Target, a bacterial DUF985 domain-containing protein: MSAPEPALPDDARRIVDTLGMQPHPEGGWYVETLRDPDPAGGRDRSTAIYYLLATGEHSHWHRVDAVEIWHWHAGSPLDLGVSVDGQSATTLLLGPDLANGQLPQGIVPEGAWQSARSTGQWTLVGCTVAPGFHFEGFELAPPDWSPGQG

Starting minibinder, 72 residues: MYYSLKELLKMVKKYGKYFLKSLFEAIKAASKASSKDSKKTVKKAFRTAKFYFRIFMVFLIWFLEELRKELQ

The site spanned target strands and loops, with nonpolar P25, Y30, F135, L140 and P143 alongside charged E32, R35 and D144. The binder met target E32, R35 and F135 with its N-terminal loop and helix 1, while helix 2 ran from target P143 past L140 to P25. All structures and outcomes here were computed, not measured, with each effect reflecting how a predicted interface was rated.

## Round 1: R54K+I55S

R54K+I55S was strongly disfavored by the calculation relative to the starting design, the first baseline. In helix 2, binder I55 had rested against target L140, while binder R54 had no consistent partner. The variant could not be placed reliably, perhaps because a small polar serine covers leucine poorly, though either mutation could have been responsible.

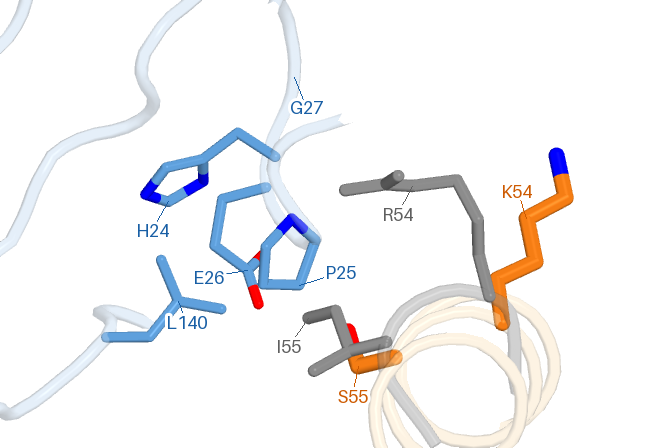
R54K+I55S, with old side chains in gray, new ones in orange, and target residues including H24, P25 and L140 in blue. In every panel, a dashed line is a polar contact in that particular model; the text counts only contacts that most of the models share.

## Round 2: M11K

With M11K, computed binding went down sharply. Binder M11 in helix 1 had lain against target F135, and the variant had no dependable binding mode. Putting a charge beside that aromatic ring may have been costly in this version of the binder.

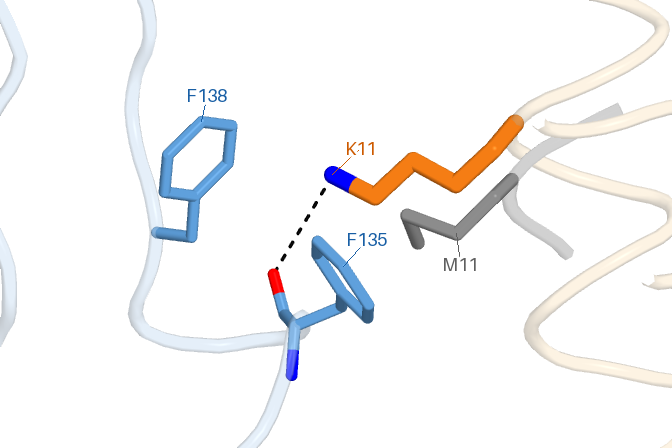
M11K beside target F135 and F138.

## Round 3: Y3M+T48I+Y52M

Y3M+T48I+Y52M underperformed badly in silico. Binder loop residue Y3 had hydrogen-bonded to target R35 and leaned on R35 and F135. In helix 2, binder T48 had met target P143, which binder Y52 only grazed. Methionine lacks tyrosine's ring and hydroxyl, making Y3M a plausible cause, but no trustworthy complex emerged to support this.

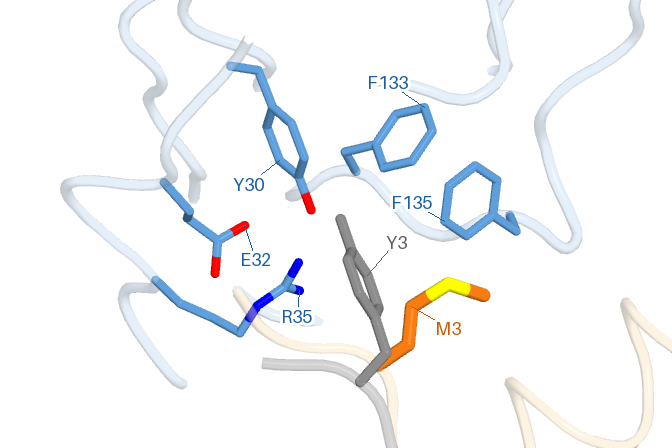
Y3M overlaid on the earlier pose, near target E32, R35 and F135.

## Round 4: R54K+I55L

R54K+I55L was predicted to impair binding severely, and the binder's placement became uncertain. Leucine kept the hydrophobic character that binder I55 had offered target L140, but branches differently. Shape may have mattered, or the damage may have come from R54K, shared with round 1.

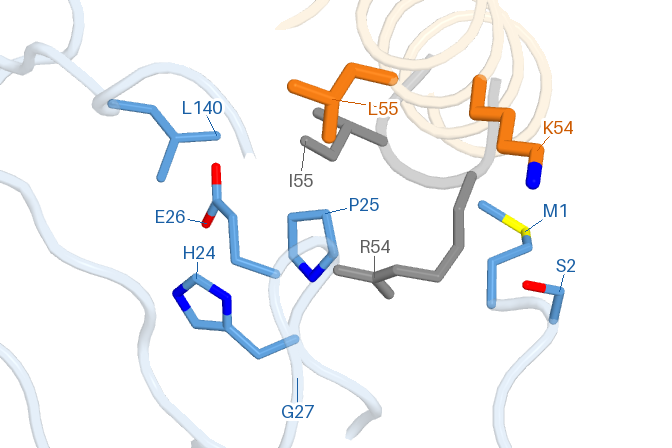
R54K+I55L with target H24, P25 and L140.

## Round 5: F59D

The modelled interaction became much weaker with F59D. Binder F59 in helix 2 had bridged target P25 and F135. Aspartate would put a charge between these nonpolar rings, a likely reason that no clear bound arrangement was found. The starting design remained the baseline.

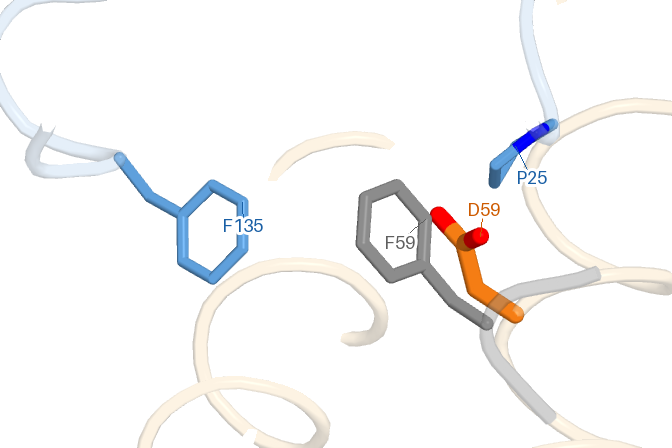
F59D with target P25 and F135.

## Round 6: W62M

W62M outperformed the baseline in silico and was carried forward. Binder W62 in helix 2 had touched target P25, Y30 and F135, and methionine kept P25 and F135. Elsewhere, binder Y3 gained a hydrogen bond to target E32 and contact with F133, and binder L8 reached target F135. The slimmer, flexible side chain may have let the loop and helix 1 settle closer.

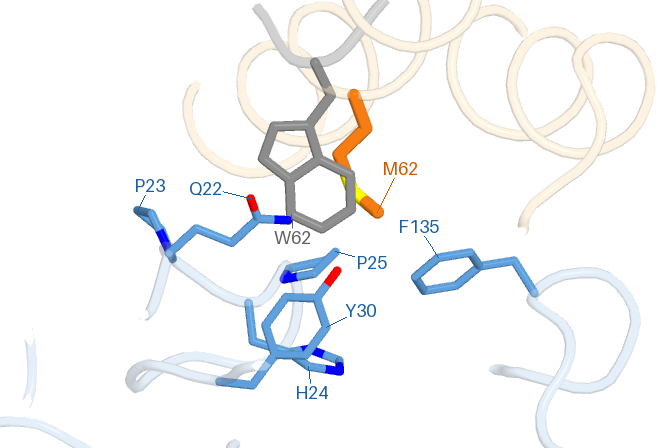
W62M among target P25, Y30 and F135.

## Round 7: R47L+Y52W+F59Y

The calculation heavily disfavored R47L+Y52W+F59Y. On helix 2, binder R47 had brushed target D144, binder Y52 had met target P143, and binder F59 had sat against target P25 and F135. An added hydroxyl at 59 or extra bulk at 52 could have spoiled the fit, but there was no reliable structure to distinguish the causes.

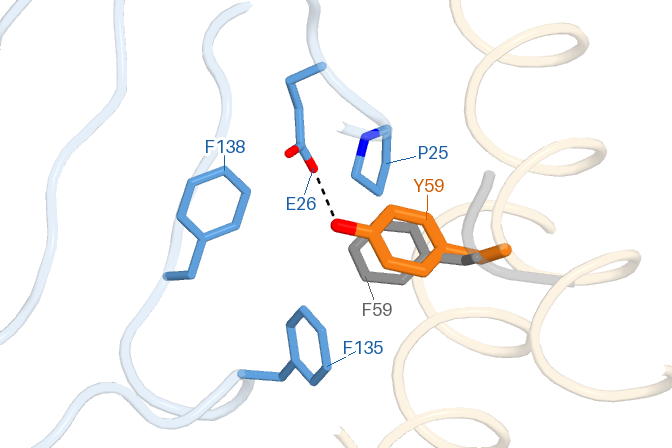
F59Y near target P25, F135 and F138.

## Round 8: Y3I+T48Y+M62T

Computed binding went down with Y3I+T48Y+M62T. Binder I3 still touched target F135 but could not make tyrosine's hydrogen bonds to E32 and R35. The shorter binder T62 lost target P25 and F135, and binder E7 and L8 also let go of F135. Binder Y48 kept target P143 and added a hydrogen bond to D144, apparently too little to compensate.

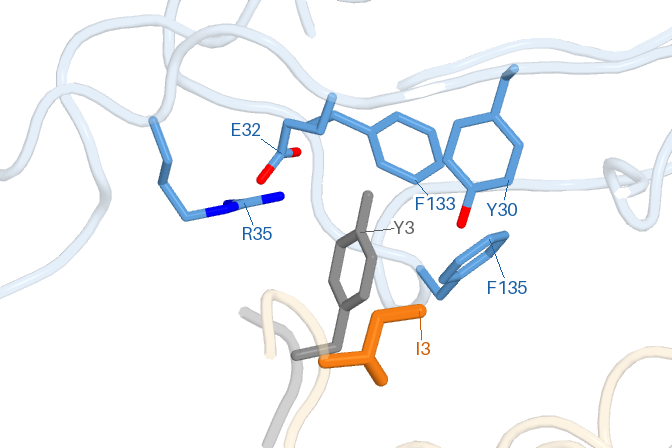
Y3I with target E32, R35, F133 and F135.

## Round 9: Y2W+K10F+R54M

Y2W+K10F+R54M underperformed by a wide margin in silico, leaving no credible docked position. Binder Y2 had lain along target E32 and R35, and binder K10 in helix 1 had skimmed target E136. In this baseline, binder R54 hydrogen-bonded to the backbone of target P25. Methionine cannot donate that bond, which offered one possible explanation.

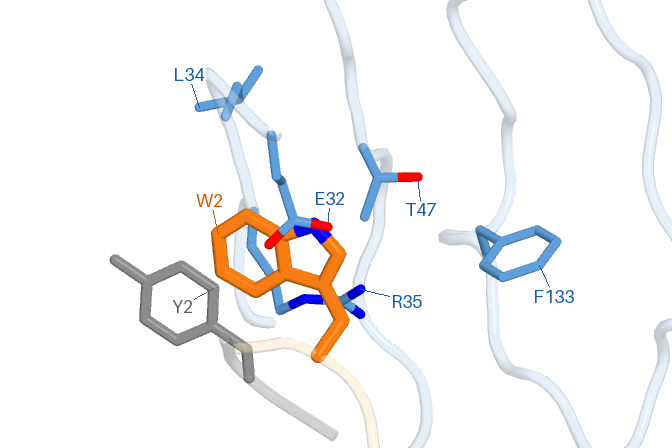
Y2W overlaid on the earlier pose, beside target E32, R35 and F133.

## Round 10: Y2I+Y15F+F59V

Y2I+Y15F+F59V was predicted to impair binding. Binder I2 touched target Y30 and E32 and made a backbone hydrogen bond to R35, while binder F15 in helix 1 turned glancing contacts into packing against target F135 and L140. However, binder V59 held only target P25, binder L8 also lost target F135, and binder Y3 lost its hydrogen bonds. These losses seemed to outweigh the gains.

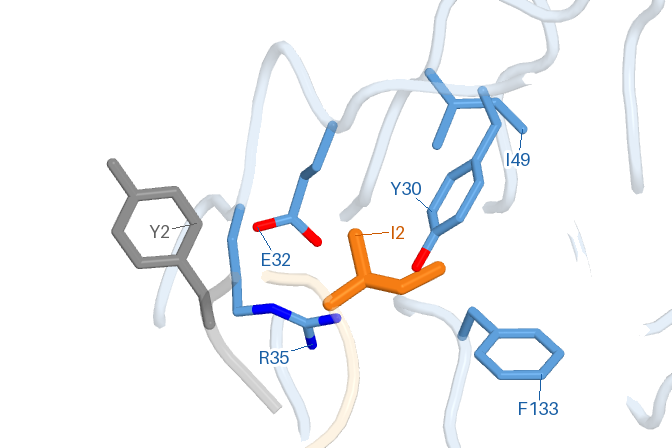
Y2I near target Y30, E32 and R35, with the old binder overlaid on the new pose.

## Round 11: E7Q+F51W

E7Q+F51W made the modelled interaction far weaker, so the W62M design stayed as the baseline. Binder E7 in helix 1 had hydrogen-bonded to the backbone of target F135, and binder F51 in helix 2 had nestled against target H60, L140 and P143. With the variant's placement unresolved, either the lost charge or the larger ring could have been at fault.

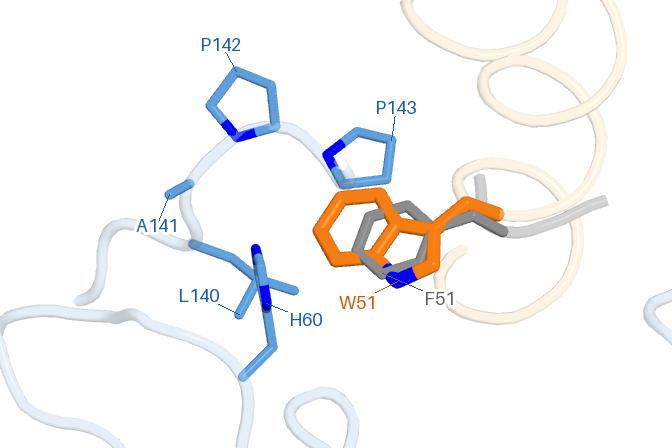
F51W among target H60, L140 and P143.

## Round 12: I55V+L64F

I55V+L64F was strongly favored by the calculation and became the baseline. Binder V55 kept the contact with target L140, and binder position 64 in helix 2 had no lasting target contact before or after. Binder R54 gained a hydrogen bond to the backbone of target H24. Valine, branched like isoleucine but smaller, may have seated the helix better, or F64 may have acted within the binder. The contacts did not fully explain so large a gain.

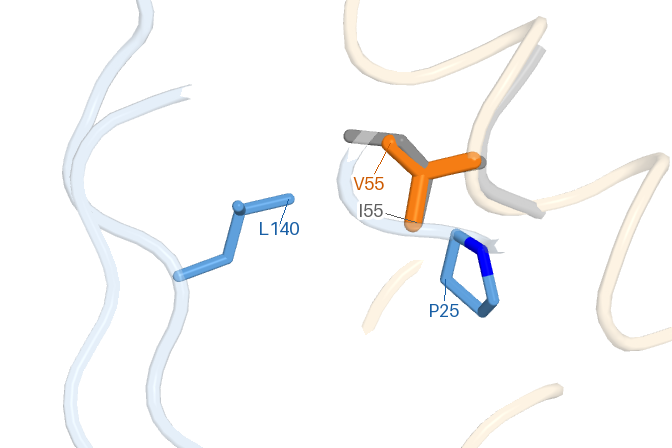
I55V with target P25 and L140.

## Round 13: K44R

K44R left computed binding essentially unchanged and was not kept. Binder K44 in helix 2 had formed a salt bridge with target D144, whereas arginine touched D144 without one. That suggested the bridge contributed little, as is common for charge pairs exposed to water.

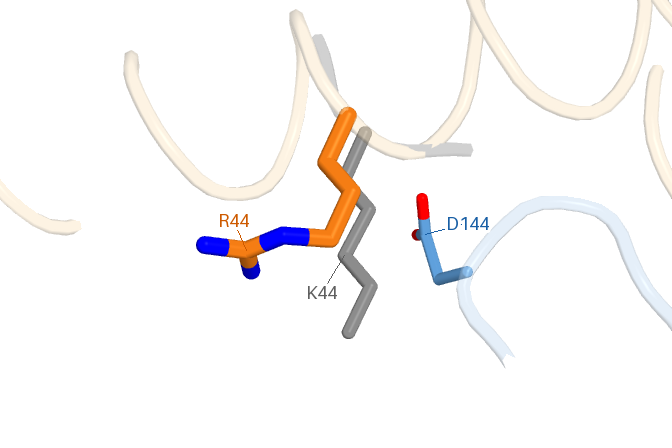
K44R beside target D144.

## Round 14: I61L

I61L performed on a par with the baseline in silico and was not adopted. Neither side chain at this helix 2 position engaged the target consistently, so swapping similar hydrophobic residues probably left the interface alone.

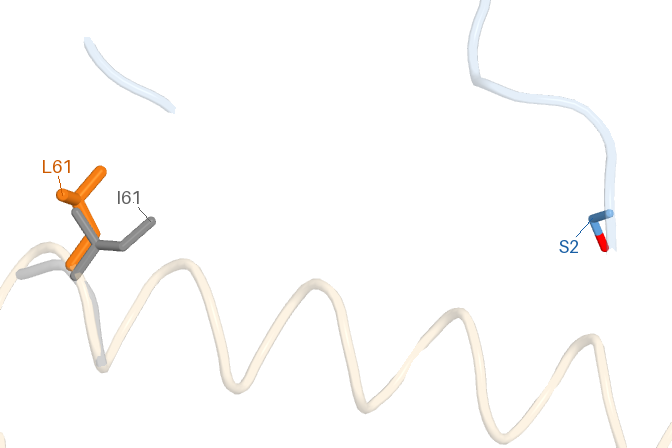
I61L with target S2.

## Round 15: M11K+K44R+V58I

M11K+K44R+V58I was predicted to improve binding, and all three mutations entered the baseline. Binder K11 still lay against target F135 and now hydrogen-bonded to the backbones of F135 and F138, a dual role suited to lysine's long carbon chain and amino tip. In helix 2, binder I58 added target H24 to valine's contacts with P23 and P25. Binder M62 reached target Y30, while binder R44 only grazed target D144 and binder Y3 lost its bond to target E32.

M11K alone had been strongly disfavored in round 2, so its effect apparently depended on the surrounding mutations. No single change could be credited here.

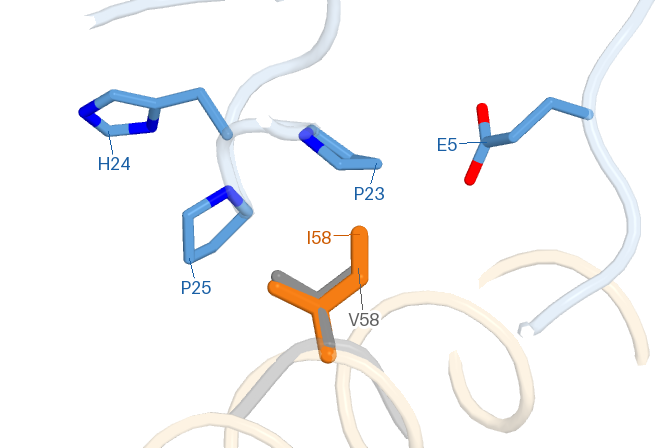
V58I beside target P23, H24 and P25.

## Round 16: Y15T+T48L

Computed binding fell steeply with Y15T+T48L, and no well-defined complex was predicted. Binder Y15 had only brushed target L140, while binder T48 had rested on target P143. These modest contacts did not explain the size of the drop.

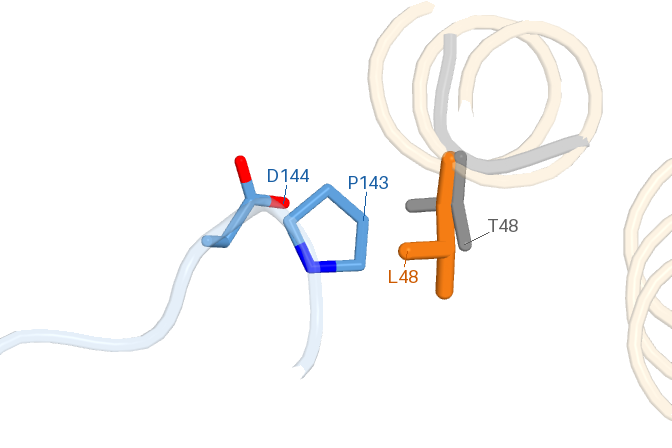
T48L overlaid on the earlier pose, near target P143 and D144.

## Round 17: I58G

The modelled interaction got weaker with I58G. Binder I58 had covered target P23, H24 and P25, but glycine scarcely reached P25, and binder R54 lost its hydrogen bonds to the target backbone there. Removing the side chain probably cost packing and may also have loosened the helix.

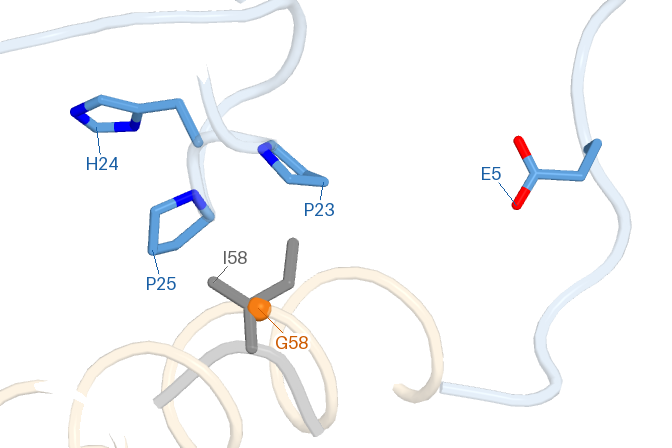
I58G with target P23, H24 and P25.

## Round 18: L20I+T41E+F51W

L20I+T41E+F51W was neither favored nor disfavored by the calculation, and the baseline stood. Binder positions 20 in helix 1 and 41 in helix 2 made no regular target contact in either form. Binder W51 met target H60, L140 and P143, as phenylalanine had. This tolerance pointed toward E7Q as the problem in round 11, although the baseline had since changed.

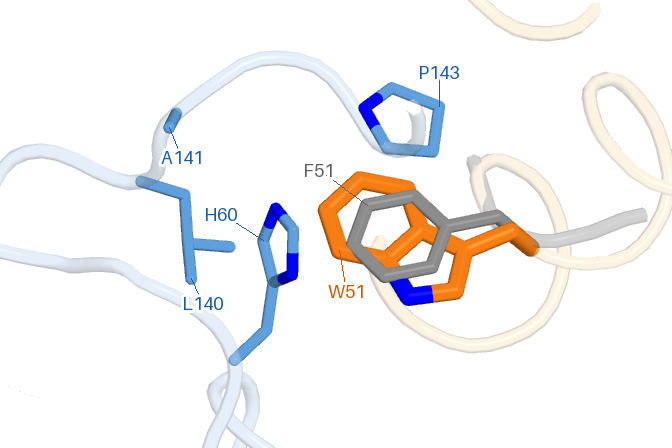
F51W beside target H60, L140, A141 and P143.

## The best design and what the predictions favored

The best design came from round 15, carried M11K+K44R+I55V+V58I+W62M+L64F, and far outperformed the start in silico, with a confidently predicted interface.

Final sequence: MYYSLKELLKKVKKYGKYFLKSLFEAIKAASKASSKDSKKTVKRAFRTAKFYFRVFMIFLIMFFEELRKELQ

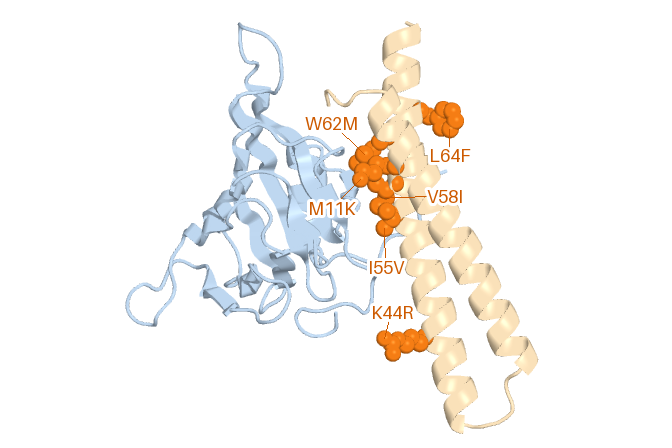
The final complex, with the target in pale blue, the binder in pale orange and side chains that differ from the start as orange spheres.

The predictions favored a nonpolar helix face over target P25, F135, L140 and P143, with closely matched side-chain sizes. On the binder, this meant an aromatic ring at 51, phenylalanine at 59, methionine rather than tryptophan at 62, and β-branched hydrophobic residues at 55 and 58. Binder Y3 covered target F133 and F135, and binder T48 and Y52 met target P143.

The favored hydrogen bonds went to the target's backbone: binder E7 to target F135, binder K11 to target F135 and F138, and binder R54 to target H24 and P25. Lysine at 11 was favored only alongside other mutations, and the salt bridge to target D144 appeared dispensable.

The clearest things to avoid, by the calculation, were aspartate at binder position 59 and glycine at 58. Every variant that replaced binder Y2, Y3, E7, Y15, T48 or R54 was also disfavored, though always with accompanying mutations, so the predictions supported keeping those residues without showing that each was essential.